The target is YALI0D02453p from Yarrowia lipolytica.

Target sequence: MGMIYIKQAQQEHTSTSQLPLIAGNNSYLGDLLNSDAPPDKQLSAGFFRQLKGEPLKYKYDYDEMKICVEGGMRVSDGTQTVDAKPGDIFYFHDGDEITFDTDDYALNFFVGLRPKGQV

Starting nanobody, numbered sequentially rather than by an antibody scheme: QVQLQESGGGLVQAGGSLRLSCAVSGSGFSIYYAGWYRQAPGKQREFVASINRNGYTTYRDSVKGRFTISRDNAKNTVYLQMNSLKPEDTAVYYCNALLISIEHSGEATFYWGQGTQVTVSS

In silico complex, binder last:
Amino acid sequence: MGMIYIKQAQQEHTSTSQLPLIAGNNSYLGDLLNSDAPPDKQLSAGFFRQLKGEPLKYKYDYDEMKICVEGGMRVSDGTQTVDAKPGDIFYFHDGDEITFDTDDYALNFFVGLRPKGQV
Amino acid sequence: QVQLQESGGGLVQAGGSLRLSCAVSGSGFSIYYAGWYRQAPGKQREFVASINRNGYTTYRDSVKGRFTISRDNAKNTVYLQMNSLKPEDTAVYYCNALLISIEHSGEATFYWGQGTQVTVSS
């Protein structure tokens, strides 16, 4: 099997009507690509849209890398807080407790080592 | 146009069974991987089950042992067999899938179905 690609994924698959609401009324996240691997080796990739409102507190039980692609997001691990801008990349370790917040909105692409939908 | 069409929903008593189907309408695309989500009124849409290209499956803990996702590539269809149904399984069930183009190698797009109602009476 050759490479798989989704045209204009950031533009076409990231609205609040498409991404599942996972918390509050303002945290949306959905997988778009999942690898062919067994569940314990599966990569799941997709988009996370955070809107202004209640901060999302999230405990990772897997490793994930994330890039901010639109807007801006305040990211805290309890010891440091970063104002993420488009182009900033994060690595969240298994066991990290992260708070995501924003003054407007943020859109992020992520890849996590986890089965589809296990968020 | 290409669509995902769910079927097989309905009203069933607790302890009963239903089999949901999700089929690709139209030609030129096949299912690469698929999953099922569900949403009860006033609740968030939640993951239920997935099956990837190689047939590996993943389930929400509350449905393990009761629900089975499967696929029939010849029919371009994914199924959710739901056994030992409980009132808390009542929801609209949505399939989603990454569909891959048969003619344009590697080109894919992501679709949600329209949903099918499952109602489990006590």

The structures and binding effects described here, however plausible, are computed predictions rather than measurements.

## Variant 1: Y56L

Following Y56L, predicted binding to the target is reduced. The CDR2 tyrosine lies against the target loop at A37, P38 and P39, which leucine only grazes. Nearby, binder N52 loses its hydrogen bonds to the backbone of target S35 and D36. An aromatic face suits proline rings, and here it probably also steadies the rest of CDR2. The starting design remains the incumbent.

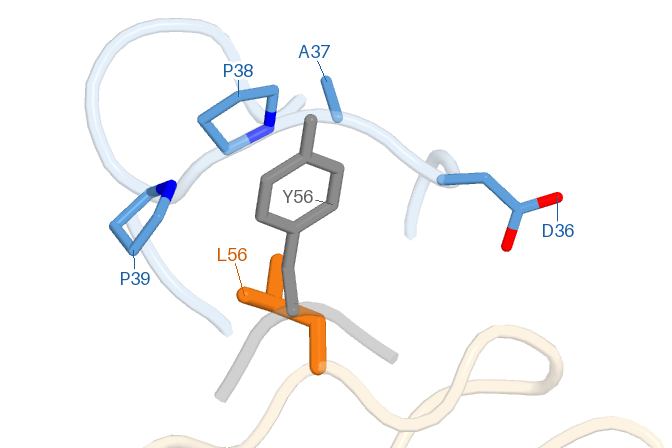
Y56L beside target D36, A37, P38 and P39, with the old side chain in gray, the new one in orange and target residues in blue. Dashes in these pictures mark polar contacts in a single prediction; only those that persist from model to model count as bonds in the text.

## Variant 2: Y33D

For Y33D, predicted binding is higher. The CDR1 tyrosine hydrogen-bonds to the backbone of target L32 and L33 and leans on L33 and K116, whereas aspartate contacts target N34 and bonds to its backbone. Among other shifts, binder N96 gains a hydrogen bond to target K116, and binder Y32 reaches target L33. A small acidic residue may accommodate the target's lysine better than a bulky ring does. Y33D is carried forward.

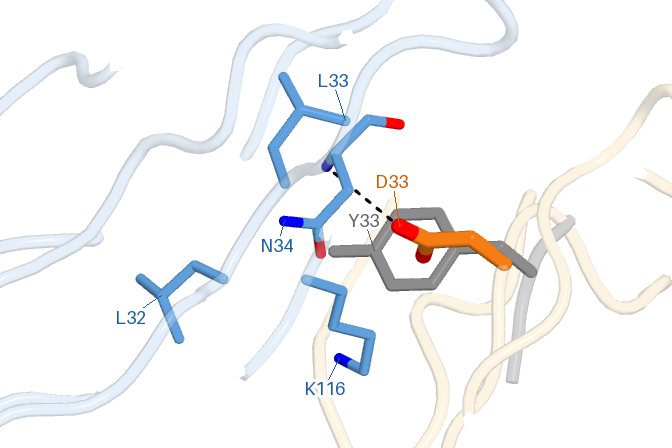
Y33D with target L32, L33, N34 and K116.

## Variant 3: G106T

Against the incumbent, the computed binding outcome for G106T is a loss. This CDR3 position keeps its main-chain hydrogen bond with target Y5, and threonine adds packing against target M3 and Y5, so the contacts do not explain the result. The loop may need a backbone conformation that comes more easily to glycine. G106 stays.

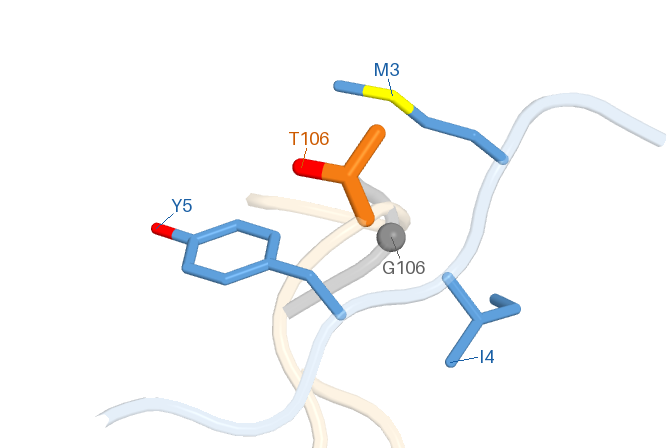
G106T with target M3, I4 and Y5.

## Variant 4: T58N and L98W

T58N with L98W is predicted to leave the nanobody far less able to bind. In the incumbent, T58 of CDR2 touches target P39 and P115, while L98 of CDR3 sits against the hydrophobic target residues I6 and L33. The variant cannot be placed reliably on the target, so its contacts are unknown. Tryptophan may be too large here, but neither edit can be blamed alone, and both are dropped.

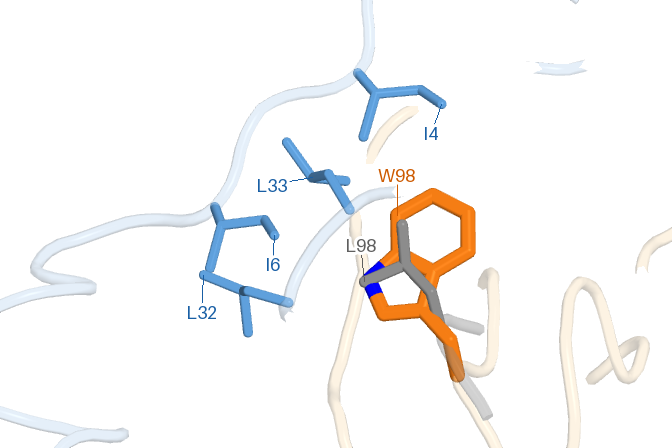
L98W with target I4, I6, L32 and L33.

## Variant 5: G35Y and R53Y

With G35Y and R53Y in place, modelled binding falls sharply. The new CDR1 tyrosine at 35 hydrogen-bonds to target N34 and rests on target K116, which glycine hardly reaches. In CDR2, tyrosine at 53 still meets target M1 but gives up arginine's salt bridge to target D36. Binder D33 now lies close to that same acid, and both it and binder N52 lose a bond to the target backbone. A poorer charge balance plausibly outweighs the new contacts. Neither edit is kept.

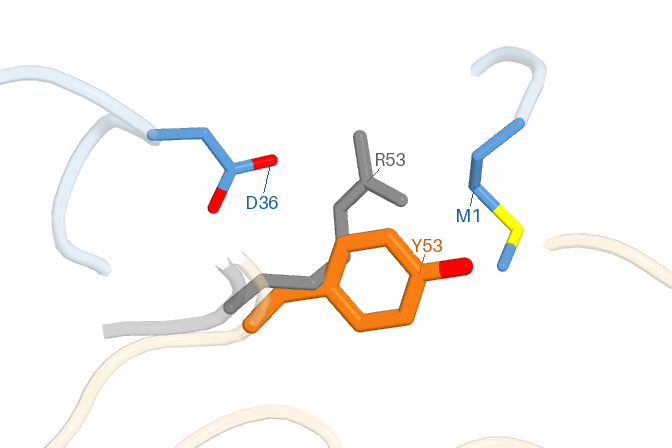
R53Y with target M1 and D36.

## Variant 6: Y32N

Following Y32N, predicted binding is enhanced. The CDR1 tyrosine packs against target I4 and L33 and hydrogen-bonds to target D36, while asparagine makes only glancing contact. Next door, binder D33 trades its bond to the backbone of target N34 for a salt bridge with target K116. The benefit may therefore be indirect, with a smaller side chain letting CDR1 settle differently. Y32N joins Y33D in the incumbent.

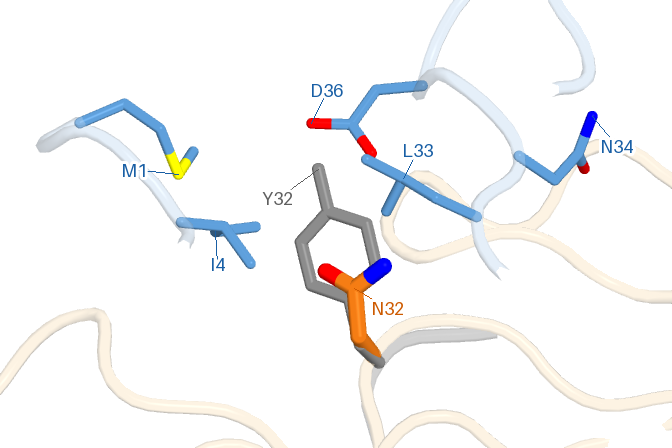
Y32N with target I4, L33, N34 and D36.

## Variant 7: A108W

For A108W, computed binding is much lower. Alanine in CDR3 pairs its backbone with that of target Y5. Tryptophan spreads over target M1, I4 and Y5, but the pairing disappears, as do the hydrogen bonds from binder N52 to target S35 and from binder N96 to target K116. The bulky ring seems to displace CDR3 and disturb the wider interface. A108 stays.

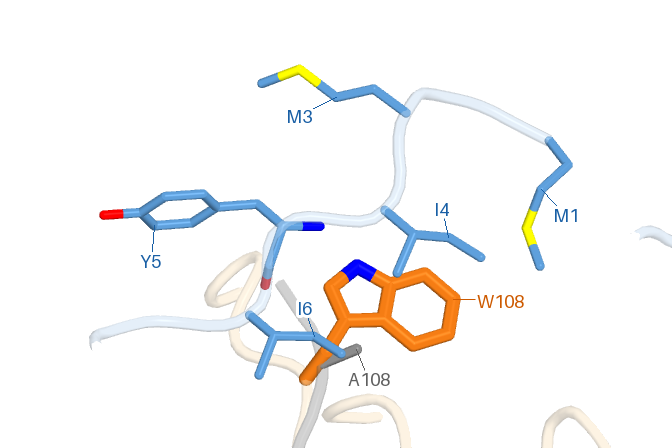
A108W with target M1, M3, I4, Y5 and I6.

## Variant 8: T58W and L98F

Relative to the incumbent, the predicted binding outcome for T58W with L98F is a large loss. Tryptophan contacts target P39 and P115 just as threonine does, and phenylalanine adds target I4 to leucine's partners, I6 and L33. Nothing in these contacts accounts for the drop, although crowding by either ring is possible. Both edits are discarded.

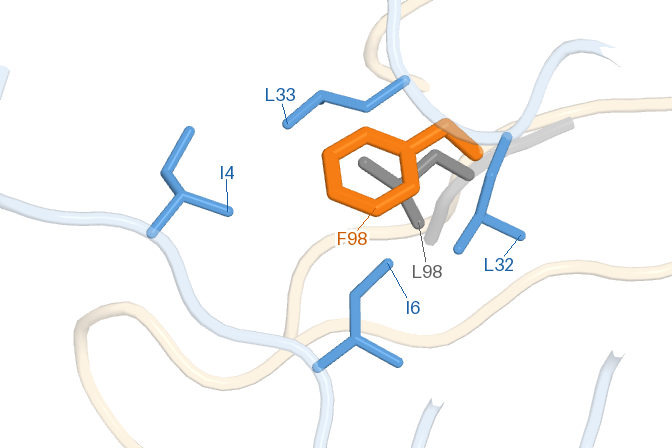
L98F with target I4, I6, L32 and L33.

## Variant 9: R53Q and E107D

R53Q with E107D is expected to leave the nanobody much less able to bind. Glutamine still touches target D36 but cannot form arginine's salt bridge, and it loses target M1. In CDR3, E107 hydrogen-bonds to target Y5 and pairs with the charge of target K7. Aspartate, one carbon shorter, does neither. Losing two salt bridges is a likely cause, though their shares cannot be separated. The incumbent stands.

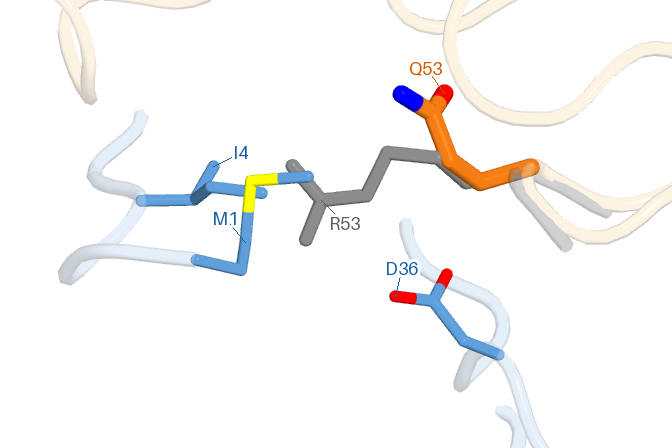
R53Q with target M1, I4 and D36.

## Variant 10: G106K and A108L

With G106K and A108L in place, predicted binding falls steeply. Both original residues make main-chain hydrogen bonds with target Y5. Leucine keeps its bond and adds contact with target I4, but lysine loses its bond and scarcely meets Y5. Elsewhere, binder D33 parts from target K116 and binder N52 loses its bond to target S35, while framework residues Q44 and R45 pick up contacts. This suggests that the whole nanobody shifts when this stretch of CDR3 is enlarged. Neither edit is kept.

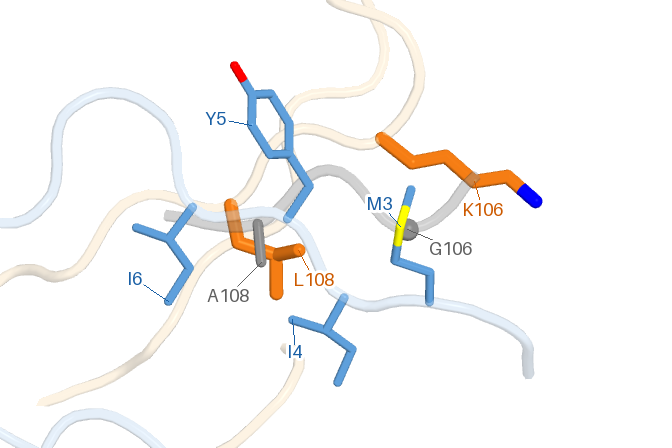
G106K and A108L with target M3, I4, Y5 and I6.

## Variant 11: S50R and N96L

Following S50R and N96L, modelled binding is greatly reduced. In the incumbent, S50 of CDR2 lies against target K116 and N96 of CDR3 hydrogen-bonds to it. No trustworthy bound arrangement emerges for the variant. Adding a large positive side chain beside a lysine could hurt, as could removing that lysine's polar partner. Both edits are dropped.

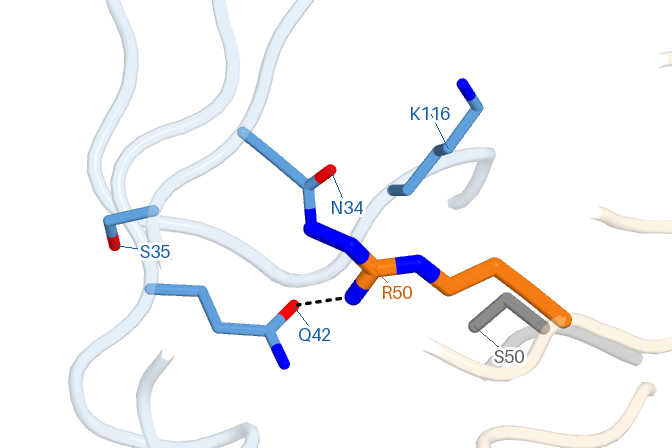
S50R with target N34, S35, Q42 and K116.

## Variant 12: I100L and F110P

For I100L with F110P, predicted binding is higher. Both lie in CDR3. Leucine keeps isoleucine's contact with target I4, and proline retains phenylalanine's contacts with target H13 and L32 while adding I6. Proline may fit more snugly or stiffen the loop, but its effect is not isolated from leucine's. The gain comes even though binder D33 loses its contact with target N34 and its salt bridge to K116, and binder L98 loses target L33. Both edits are carried forward.

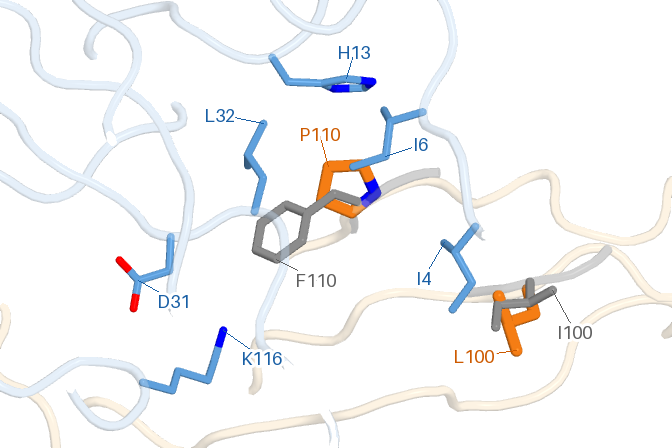
I100L and F110P with target I4, I6, H13 and L32.

## Variant 13: R53E

Compared with the incumbent, the computed binding outcome for R53E is a loss. By now the arginine rests against target M1 and D36 without a salt bridge. Glutamate gives up that packing and puts a negative charge next to D36, which probably repels it. The salt bridge from binder D33 to target K116 returns, but evidently does not compensate. R53 stays.

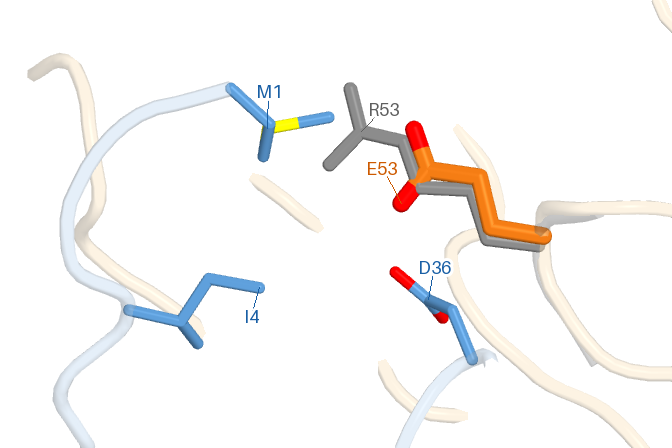
R53E with target M1, I4 and D36.

## Variant 14: L100W

L100W is predicted to leave the nanobody far less able to bind. Tryptophan keeps leucine's contact with target I4 and adds target M1, and binder D33 again pairs with target K116. However, binder N52 loses its bond to the backbone of target S35. As at position 108, extra bulk against the target's N-terminal segment may unsettle CDR2. L100 stays.

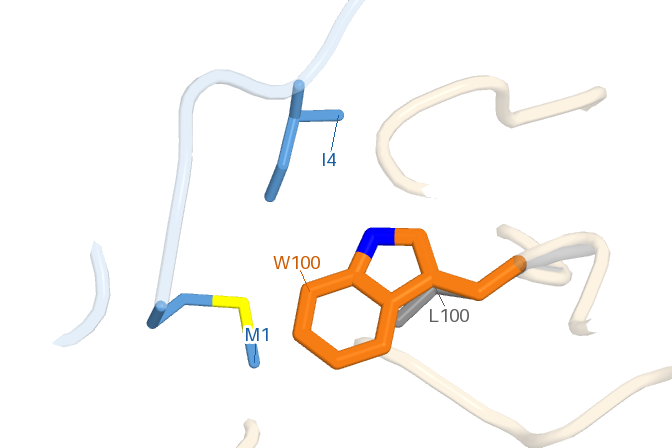
L100W with target M1 and I4.

## Variant 15: Y56M

With Y56M in place, predicted binding falls sharply. Of tyrosine's target partners A37, P38 and P39, methionine holds only P38. Binder N52 loses its bond to target S35 and its packing with D36, and framework F47 leaves target K116, although binder D33 regains its salt bridge. Like leucine, methionine appears unable to replace a flat ring on this loop. Y56 stays.

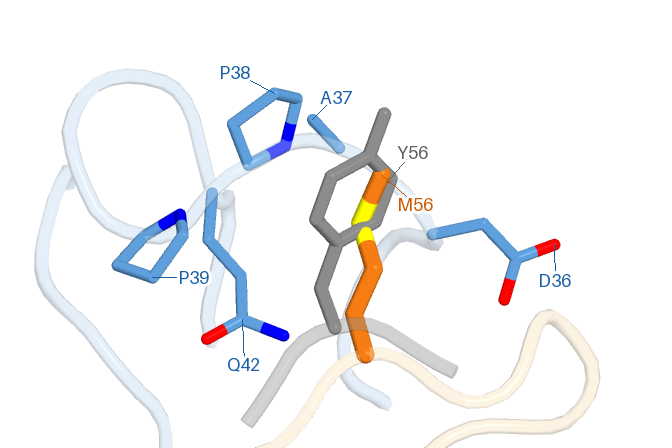
Y56M with target D36, A37, P38, P39 and Q42.

## The resulting design

The best design is variant 12, which carries Y32N, Y33D, I100L and F110P. It is predicted to bind far better than the start, and its interface is modelled with confidence.

Final sequence: QVQLQESGGGLVQAGGSLRLSCAVSGSGFSINDAGWYRQAPGKQREFVASINRNGYTTYRDSVKGRFTISRDNAKNTVYLQMNSLKPEDTAVYYCNALLLSIEHSGEATPYWGQGTQVTVSS

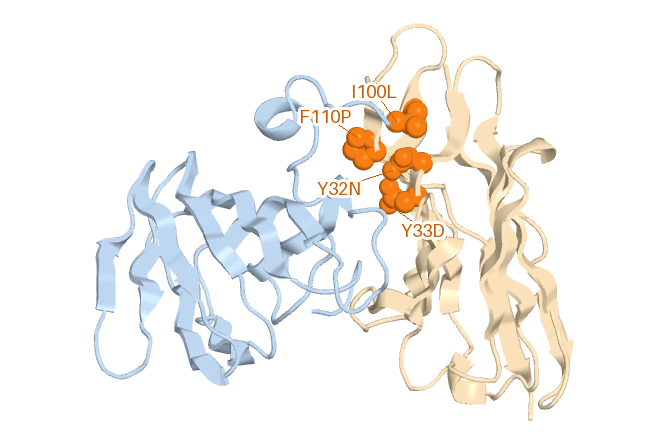
The whole final complex, with the target in pale blue, the binder in pale orange and the side chains that differ from the start as orange spheres.

## What this target wants from a binder

Along the target loop from S35 to P39, the predictions favor an aromatic ring at binder 56, with binder N52 and N54 hydrogen-bonding to the target backbone. Every variant seen to lose the bond from N52 to target S35 fares worse, so its loss is a useful warning. Arginine is the preferred residue at binder 53, and an acid there is best avoided because it faces target D36.

Along the target's N-terminal segment, they favor compact CDR3 side chains. Binder G106 and A108 pair with the backbone of target Y5, and binder E107 is long enough to reach target K7. Binder L98, L100 and P110 cover target I4, I6, H13 and L32, with the edits at 100 and 110 supported only as a pair.

In CDR1, they favor small polar residues over tyrosine at 32 and 33. Target K116 appears well served by binder F47, a small S50 and a hydrogen-bonding N96. Its salt bridge with binder D33 is a poor guide, since the best design lacks it and several weaker ones have it.

Above all, the predictions disfavor added bulk. Every variant that introduces a new aromatic side chain does much worse, even when that side chain gains contacts.